Scientist: The target is a nucleotidyltransferase family protein from Oligoflexus: MAIKISFDAQQLQEFCEEQKVKRLALFGSVLRDDFSPNSDIDVLVEFEEGQTPSLLWWPDMLERLSKIFGGRKVDLVTLKSLNPRLKPIVLAEAVNQYVQKR

The starting nanobody, numbered sequentially along its chain, is: EVQLVESGGGLVQAGGFLRLSCELRGSISDTDAVAWFRQAPGKEREFVAGMNFWPIYAEFVKGRFTISRDNAKSTVYLQMSSLKPEDTAIYFCARQEGPFSLKFPDAYDYWGRGTQVTVSS

In silico complex, binder last:
Amino acid sequence: MAIKISFDAQQLQEFCEEQKVKRLALFGSVLRDDFSPNSDIDVLVEFEEGQTPSLLWWPDMLERLSKIFGGRKVDLVTLKSLNPRLKPIVLAEAVNQYVQKR
Amino acid sequence: EVQLVESGGGLVQAGGFLRLSCELRGSISDTDAVAWFRQAPGKEREFVAGMNFWPIYAEFVKGRFTISRDNAKSTVYLQMSSLKPEDTAIYFCARQEGPFSLKFPDAYDYWGRGTQVTVSS
């Protein structure tokens, strides 16, 4: 599966390290031929255990991700928000872009 | 405690317009995420539009709907235009404290009762 967008992987790595992200993957339309200039980016994120981002920081976090992904709007999706039926489907589709070492 | 009240549904002809309203009552923050979902008979509830930091739309919307928020009135709107018979559904508004997973119903802790939209050909 090939993602339909390019971005600076070093910037993504720095973001994930700062935000205590364990795993970050792309899924949804960014993997398909119907991906368009107006499509948002669906981002699956898994944070380090016990490291839930503060609600006060989320606008800045989303803005940084948007810049990394070419100015596109981002919907950040957590594993906990997926119901049992959708979770295996999303996990099977998603393509990792960052996985924390160790 | 949060309560959501939808209004503005009804019967319209194809190509028509409707404006749905969702009034949010109770312990509501201006930073809460609010979204519209819809459910047609025999189908699962599907995301239409959501908003917290910026508006996000389902692909089928294709510019026909606009979500907006009036914090002074604690109300979220869905302006619907160019309506099609396949838009016929019960439309629900929903709210969550978190800014994430806007398109997934399980992220939302409070739901309205829904308002029926029927689009005739």
């Amino acid at each position: 599966m090939a993602i339909k967008i390019s971005f600076d992987a070093q910037q993504l790595q720095e973001f994930c390290e700062e935000q205590k992200v364990k795993r970050l993957a792309l899924f949804g339309s960014v993997l398909r031929d119907d991906f368009s200039p107006n499509s948002d980016i669906d981002v699956l994120v898994e944070f380090e255990e016990g490291q839930t981002p503060s609600l006060l920081w989320w606008p800045d976090m989303l803005e940084r991700l948007s810049k990394i992904f070419g100015g596109r709007k981002v919907d950040l999706v957590t594993l906990k928000s997926l119901n049992p039926r959708l979770k295996p489907i999303v996990l099977a589709e998603a393509v990792n872009q960052y996985v924390q070492k160790r | 405690e949060v309560q959501l009240v939808e209004s503005g549904g009804g019967l319209v002809q194809a190509g028509g317009f409707l404006r749905l309203s969702c009034e949010l009552r109770g312990s509501i923050s201006d930073t809460d995420a609010v979204a519209w979902f819809r459910q047609a008979p025999g189908k699962e509830r599907e995301f239409v539009a959501g908003m917290n930091f910026w508006p996000i739309y389902a692909e089928f919307v294709k510019g026909r709907f606009t979500i907006s928020r009036d914090n002074a009135k604690s109300t979220v709107y869905l302006q619907m235009s160019s309506l099609k018979p396949e838009d016929t559904a019960i439309y629900f508004c929903a709210r969550q404290e978190g800014p994430f997973s806007l398109k997934f119903p399980d992220a939302y802790d409070y739901w309205g009762r829904g308002t029926q939209v029927t689009v005739s050909s």

Colleague: The structures and outcomes we discuss all come from a model, so they are plausible but unconfirmed by measurement.

Scientist: Is Pro99Ile/Asp106Trp, in the binder's CDR3, a gain or a loss for binding?

Colleague: A large predicted loss. In the starting design, our reference, Pro99 rests against the target's helical Leu55 and Trp58, and Asp106 against its Asn83. The variant has no reliable placement on the target. Freeing the proline backbone or adding a bulky indole could each unsettle the loop.

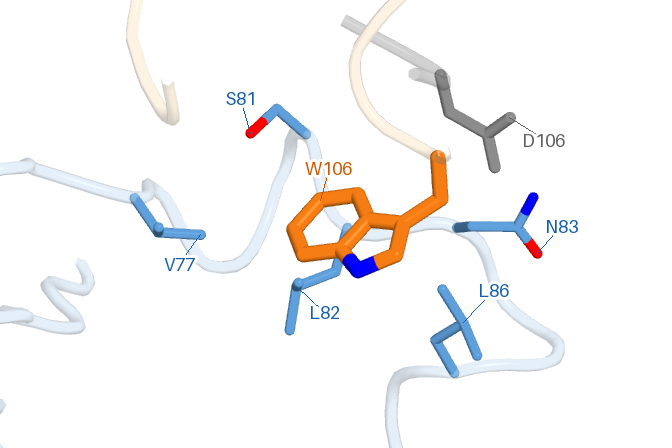
Asp106Trp near target Ser81, Leu82 and Asn83, with the old side chain gray, the new one orange and target residues blue. Here and below, any dashes link polar atoms that lie close in one sampled model; the text counts only contacts that most of the models share.

Scientist: Does Ile56Arg, in CDR2, improve the fit?

Colleague: No, predicted binding worsens sharply. Ile56 lies against the target's Asp75, so arginine might seem a natural partner, but the model finds no convincing complex. Perhaps a long, positive side chain sits poorly so near the target's Lys73.

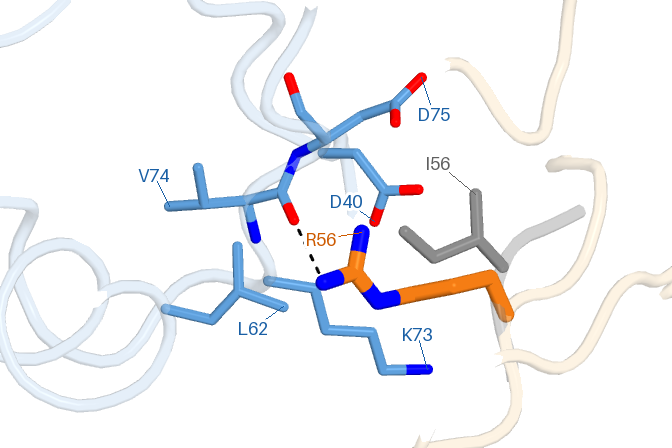
Ile56Arg with target Asp40, Lys73 and Asp75.

Scientist: How would you categorise Pro55Leu/Asp106Gly?

Colleague: Strongly affinity-reducing, by prediction. Pro55 in CDR2 makes a backbone hydrogen bond to the target's Lys73, while glycine removes the side chain that meets its Asn83. The variant's position becomes uncertain, and I can't separate the edits' effects.

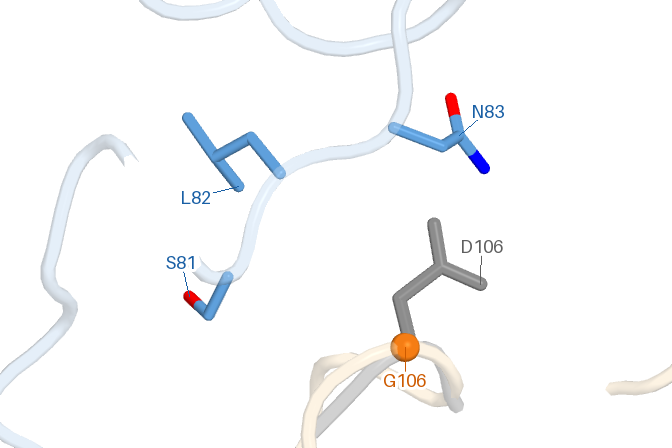
Asp106Gly, laid onto the earlier design's pose, beside target Ser81, Leu82 and Asn83.

Scientist: Does Phe100Ser reduce binding?

Colleague: Yes, the model expects a steep drop. This CDR3 ring nestles among the target's Trp58, Met61 and Leu76, and with serine no dependable pose emerges. Serine is probably too short either to cover that hydrophobic patch or to reach other partners.

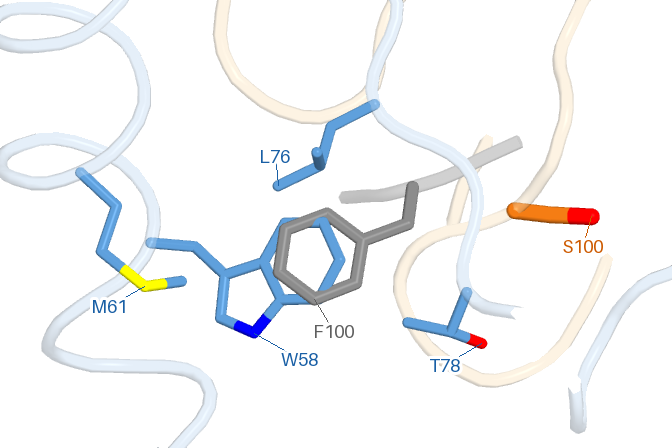
Phe100Ser with target Trp58, Met61 and Leu76.

Scientist: Is Thr31Trp/Pro55Gln a gain or a loss?

Colleague: A predicted gain, and it becomes the reference. Thr31 in CDR1 only grazes the target's Trp58, and the tryptophan finds no consistent partner. Gln55 keeps the bond to the target's Lys73, which uses the binder's backbone and so needs no proline. These contacts don't explain the gain or show which edit supplies it.

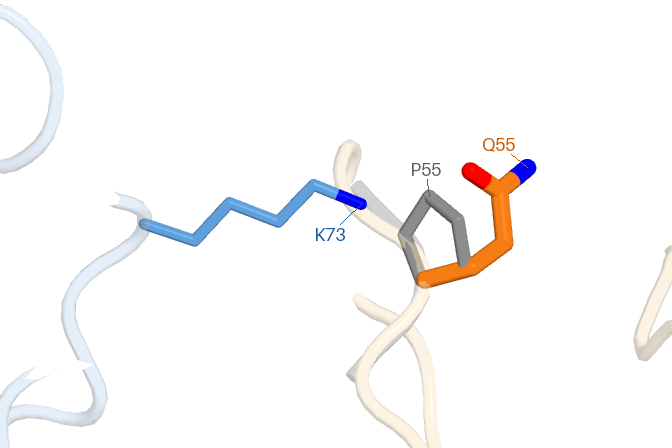
Pro55Gln beside target Lys73.

Scientist: Does Gln55Tyr/Phe100Glu make the surfaces more complementary?

Colleague: No, modelled binding is much worse. Tyr55 retains the backbone bond to the target's Lys73. Glu100 still touches the target's Trp58 and hydrogen-bonds to its Thr78, but gives up phenylalanine's packing on Leu62 and Leu76. The binder's Asn52 and Leu102 also lose packing, while Ile56 and Pro99 gain some. In this setting, the new polar contact may not repay what is lost.

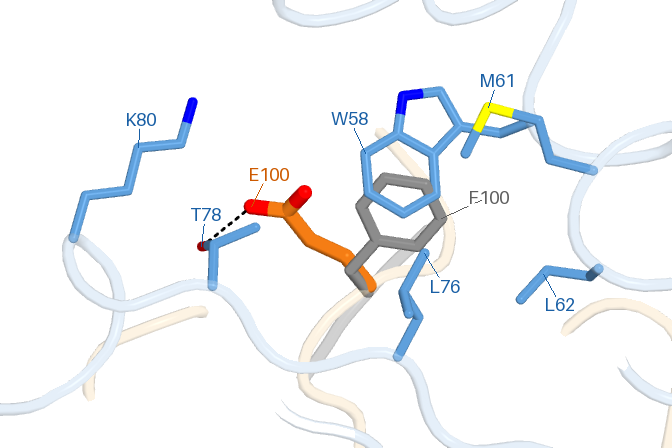
Phe100Glu with target Trp58, Leu62, Leu76 and Thr78.

Scientist: Which category fits Ile56Leu/Phe100Glu?

Colleague: Heavily affinity-reducing, in the model. Leu56 adds the target's Asp40 and Lys73 to the existing Asp75 contact, but Glu100 keeps only Trp58, with no hydrogen bond in return. The binder's Ser101 also loses its bond to the target's Thr78 backbone and changes how it holds Asp75. An unpaired carboxylate at a hydrophobic surface could be costly, though neither edit is isolated.

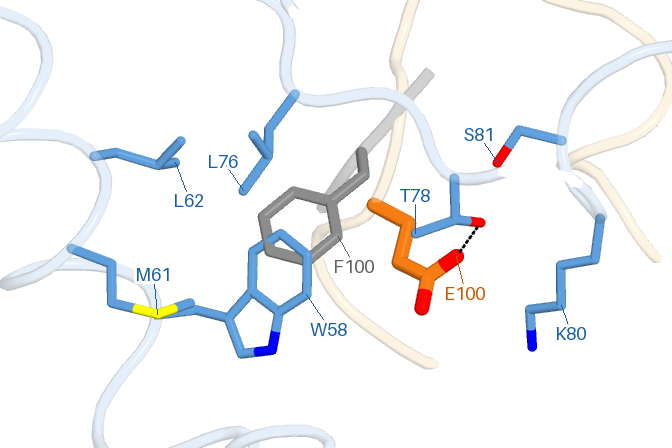
Phe100Glu with target Trp58, Leu76, Thr78 and Ser81.

Scientist: Does Gln55Tyr/Ile56Leu weaken binding?

Colleague: Yes, severely, the prediction says. These CDR2 neighbours hold the target's Lys73 and Asp75 in the reference, yet the variant has no trustworthy pose. Each edit kept its contact in an earlier pairing, so the contacts offer no clear cause.

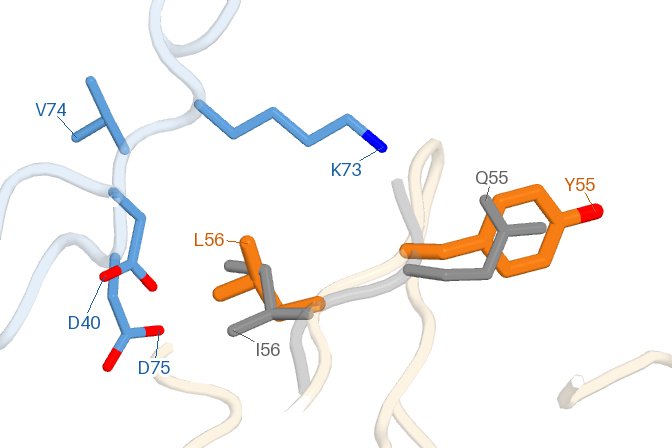
Gln55Tyr and Ile56Leu with target Asp40, Lys73, Val74 and Asp75.

Scientist: Do we gain or lose with Gln55Tyr/Ala107Leu?

Colleague: We gain, by prediction, and both edits enter the reference. Ala107 in CDR3 hardly reaches the target's Ser81, whereas the longer leucine packs against it. Tyr55 preserves the backbone bond to the target's Lys73. The binder's Ile56 now meets that lysine too, and Glu59 bonds to the target's Ser29, although some packing on its Trp58 and Leu62 goes. Leucine's reach may help, but the pair shares the credit.

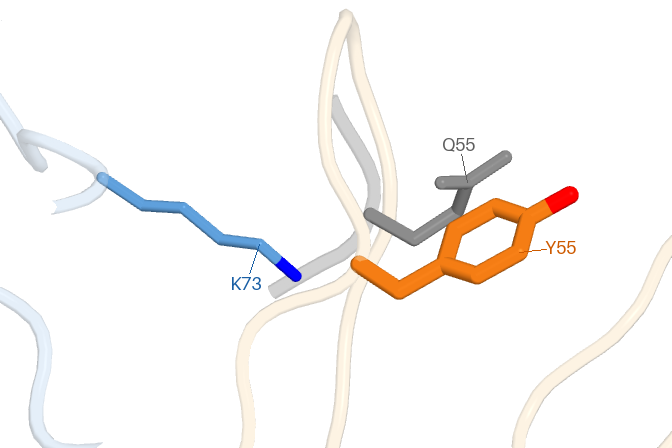
Gln55Tyr beside target Lys73.

Scientist: Does Tyr57Asn improve the interface?

Colleague: No, computed binding falls a long way. Tyr57 in CDR2 merely brushes the target's Asp40, yet without it the model cannot settle on a complex. So light a contact doesn't account for that; the ring may support the binder's own structure.

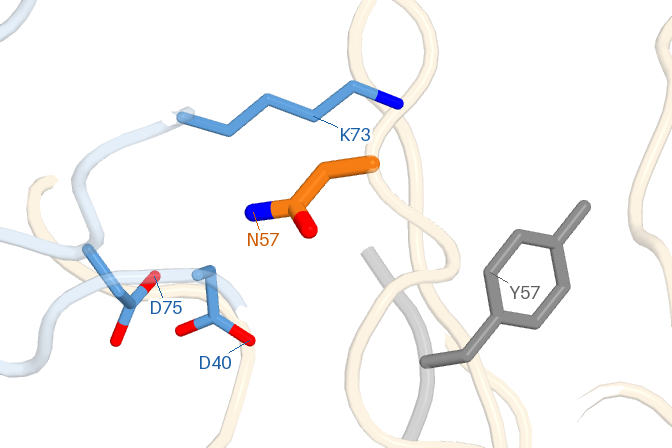
Tyr57Asn, laid onto the earlier design's pose, near target Asp40, Lys73 and Asp75.

Scientist: How do you classify Ser101Thr, in CDR3?

Colleague: As greatly affinity-reducing, in the prediction. Threonine, like serine, hydrogen-bonds to Asp75 and packs on Val77 along a target strand. The only contact lost is between the binder's Lys103 and that aspartate, which hardly explains the drop. The extra methyl may strain a closely fitted loop.

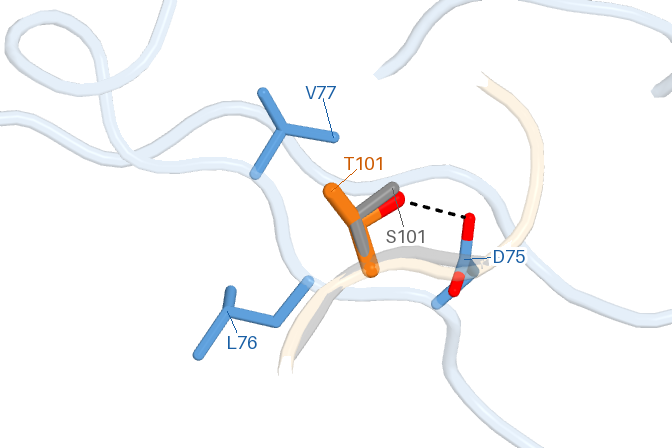
Ser101Thr against target Asp75, Leu76 and Val77.

Scientist: Does Trp54Tyr/Pro99Leu reduce binding?

Colleague: Yes, by a wide predicted margin. Trp54 in CDR2 spans the target's helical Leu62 and Ser66 and its Lys73 and Val74, while Pro99 rests on its Trp58. No credible pose remains. A smaller ring and a less constrained CDR3 are both possible causes.

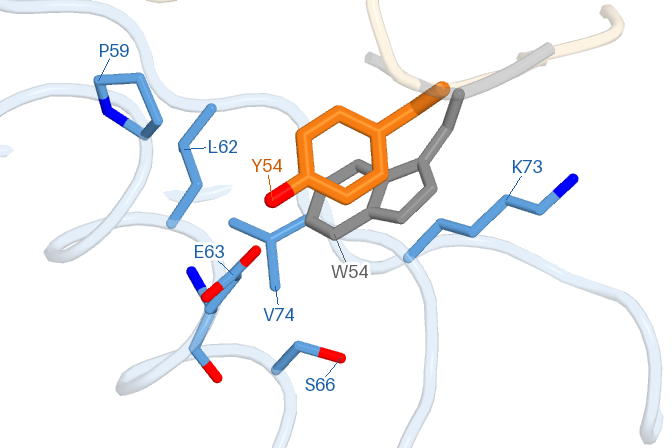
Trp54Tyr, laid onto the earlier design's pose, with target Leu62, Ser66, Lys73 and Val74.

Scientist: Is Trp54Gln on its own a gain or a loss?

Colleague: A major predicted loss, with the binder's placement again unresolved. This single edit shows that the tryptophan matters. A flexible, polar glutamine presumably cannot replace the broad, flat surface bridging the target's Leu62 and Val74.

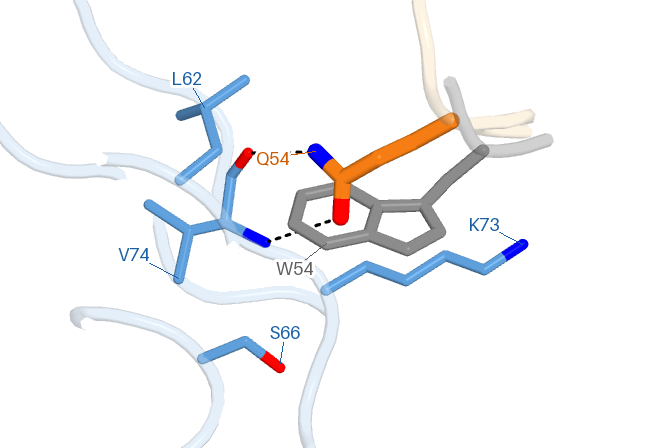
Trp54Gln with target Leu62, Ser66, Lys73 and Val74.

Scientist: Does Leu102Asn give a better match to the target?

Colleague: No, expected binding is far poorer, and the complex is ill-defined. Leu102 in CDR3 bonds to the target's Asp75 through its backbone, which asparagine could also do in principle. I infer that leucine's side chain helps hold that backbone in position.

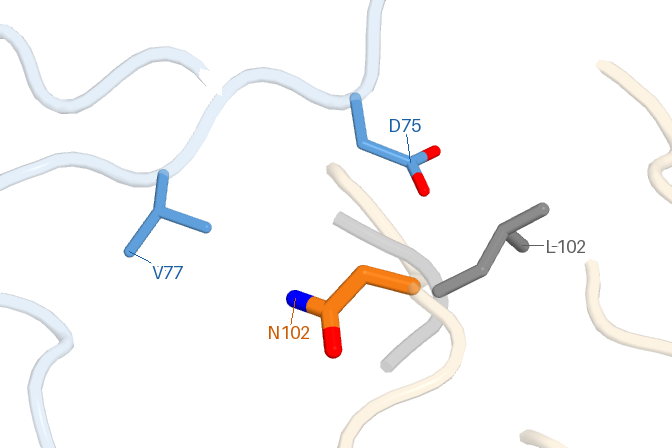
Leu102Asn near target Asp75 and Val77.

Scientist: What is your category for Ile56Leu/Pro99Ala?

Colleague: Strongly affinity-reducing, as modelled. Ile56 lies against the target's Asp40 and Lys73, and Pro99 against its Trp58, but the variant gives no firm pose. Each replacement of Pro99 has accompanied a large loss, hinting that its rigid ring shapes CDR3, though another edit is always present.

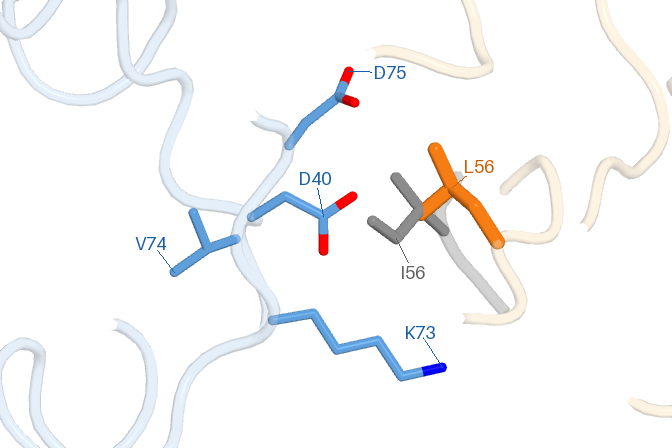
Ile56Leu with target Asp40, Lys73 and Asp75.

Scientist: Does Trp54Phe/Leu102Phe lower binding?

Colleague: Yes, predicted binding drops heavily, and the model cannot place the binder reliably. Phenylalanine offers less surface than Trp54 to the target's Leu62 and Val74, and is bulkier than Leu102 beside its Asp75. Keeping both positions hydrophobic seems insufficient, though either edit could be responsible.

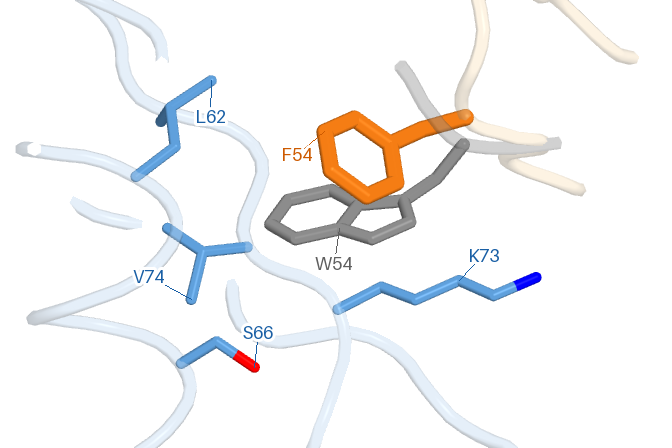
Trp54Phe, laid onto the earlier design's pose, with target Leu62, Ser66, Lys73 and Val74.

Scientist: Is Phe100Glu alone a gain or a loss?

Colleague: A predicted gain, and it joins the reference. Phe100 here packs on the target's Leu55 and Trp58. Glutamate gives up Leu55 but keeps Trp58, and hydrogen-bonds to Ser81 and to both the side chain and backbone of Thr78. Its carbon stem can cover the ring while its charged tip finds polar partners.

Scientist: Why does that differ from Gln55Tyr/Phe100Glu earlier?

Colleague: The two sequences differ only in Ala107Leu, so the leucine matters in this setting. Since it also touches the target's Ser81, it may steady CDR3 where glutamate can complete those bonds.

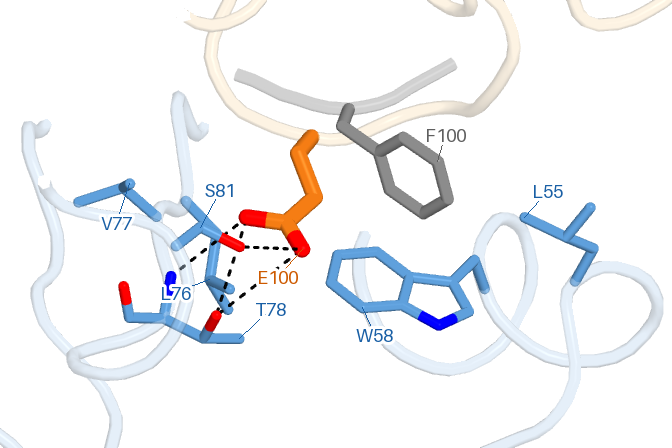
Phe100Glu with target Leu55, Trp58, Thr78 and Ser81.

Scientist: Does Ile56Leu alone improve complementarity?

Colleague: No, predicted binding is essentially unchanged, so Ile56 stays. Both isomers pack on the target's Asp40, Lys73 and Asp75. The binder's Glu59 no longer lies close to the like-charged target Asp40, without evident benefit. Leucine's earlier losses may therefore reflect the accompanying edits or the different background.

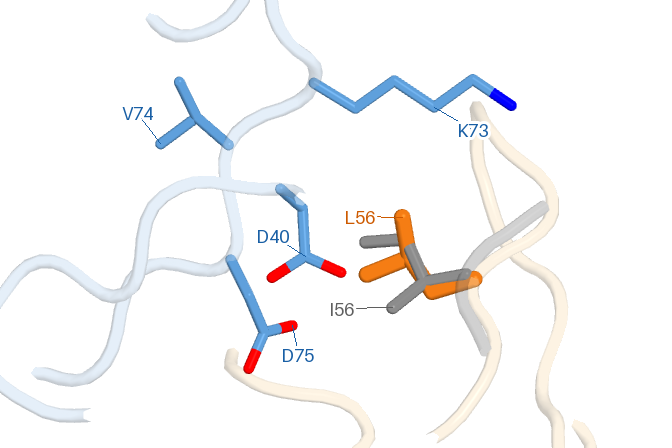
Ile56Leu with target Asp40, Lys73 and Asp75.

Scientist: Which design comes out best overall?

Colleague: The one carrying Thr31Trp/Pro55Tyr/Phe100Glu/Ala107Leu. It is predicted to bind far better than the start, with a confidently modelled interface in which Trp31 now touches the target's Leu56. Its sequence is: EVQLVESGGGLVQAGGFLRLSCELRGSISDWDAVAWFRQAPGKEREFVAGMNFWYIYAEFVKGRFTISRDNAKSTVYLQMSSLKPEDTAIYFCARQEGPESLKFPDLYDYWGRGTQVTVSS

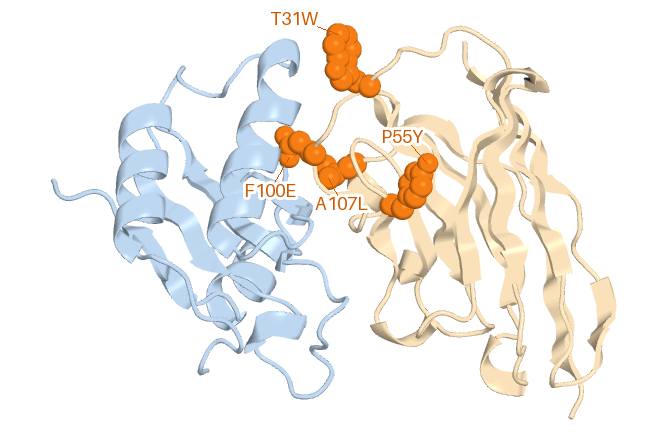
The final complex, with the target pale blue, the binder pale orange and side chains that differ from the start as orange spheres.

Scientist: So what does this target want from a binder?

Colleague: The predictions favor a CDR3 fitted closely along the target's strand from Asp75 to Thr78. On the binder, that means a small Ser101 bonding to Asp75 and the Leu76 backbone, Leu102 alongside, and Pro99 against the Trp58 helix. Glu100 is favored when it reaches the target's Thr78 and Ser81, with Leu107 present. Lys103 forms salt bridges with the target's Asp40 and Asp42, and Phe104 covers its hydrophobic Phe27, Val77, Leu82, Leu86 and Val90, though neither binder residue is tested by an edit.

In CDR2, the predictions favor the broad Trp54 ring across the target's Leu62 and Val74, isoleucine or leucine at 56, and keeping Tyr57. Position 55 holds the target's Lys73 through its backbone and accepts quite different side chains, depending on context. The model disfavors shrinking Trp54, arginine at 56, serine or a poorly paired glutamate at 100, threonine at 101, asparagine at 102 and, less certainly, replacing Pro99 or Asp106.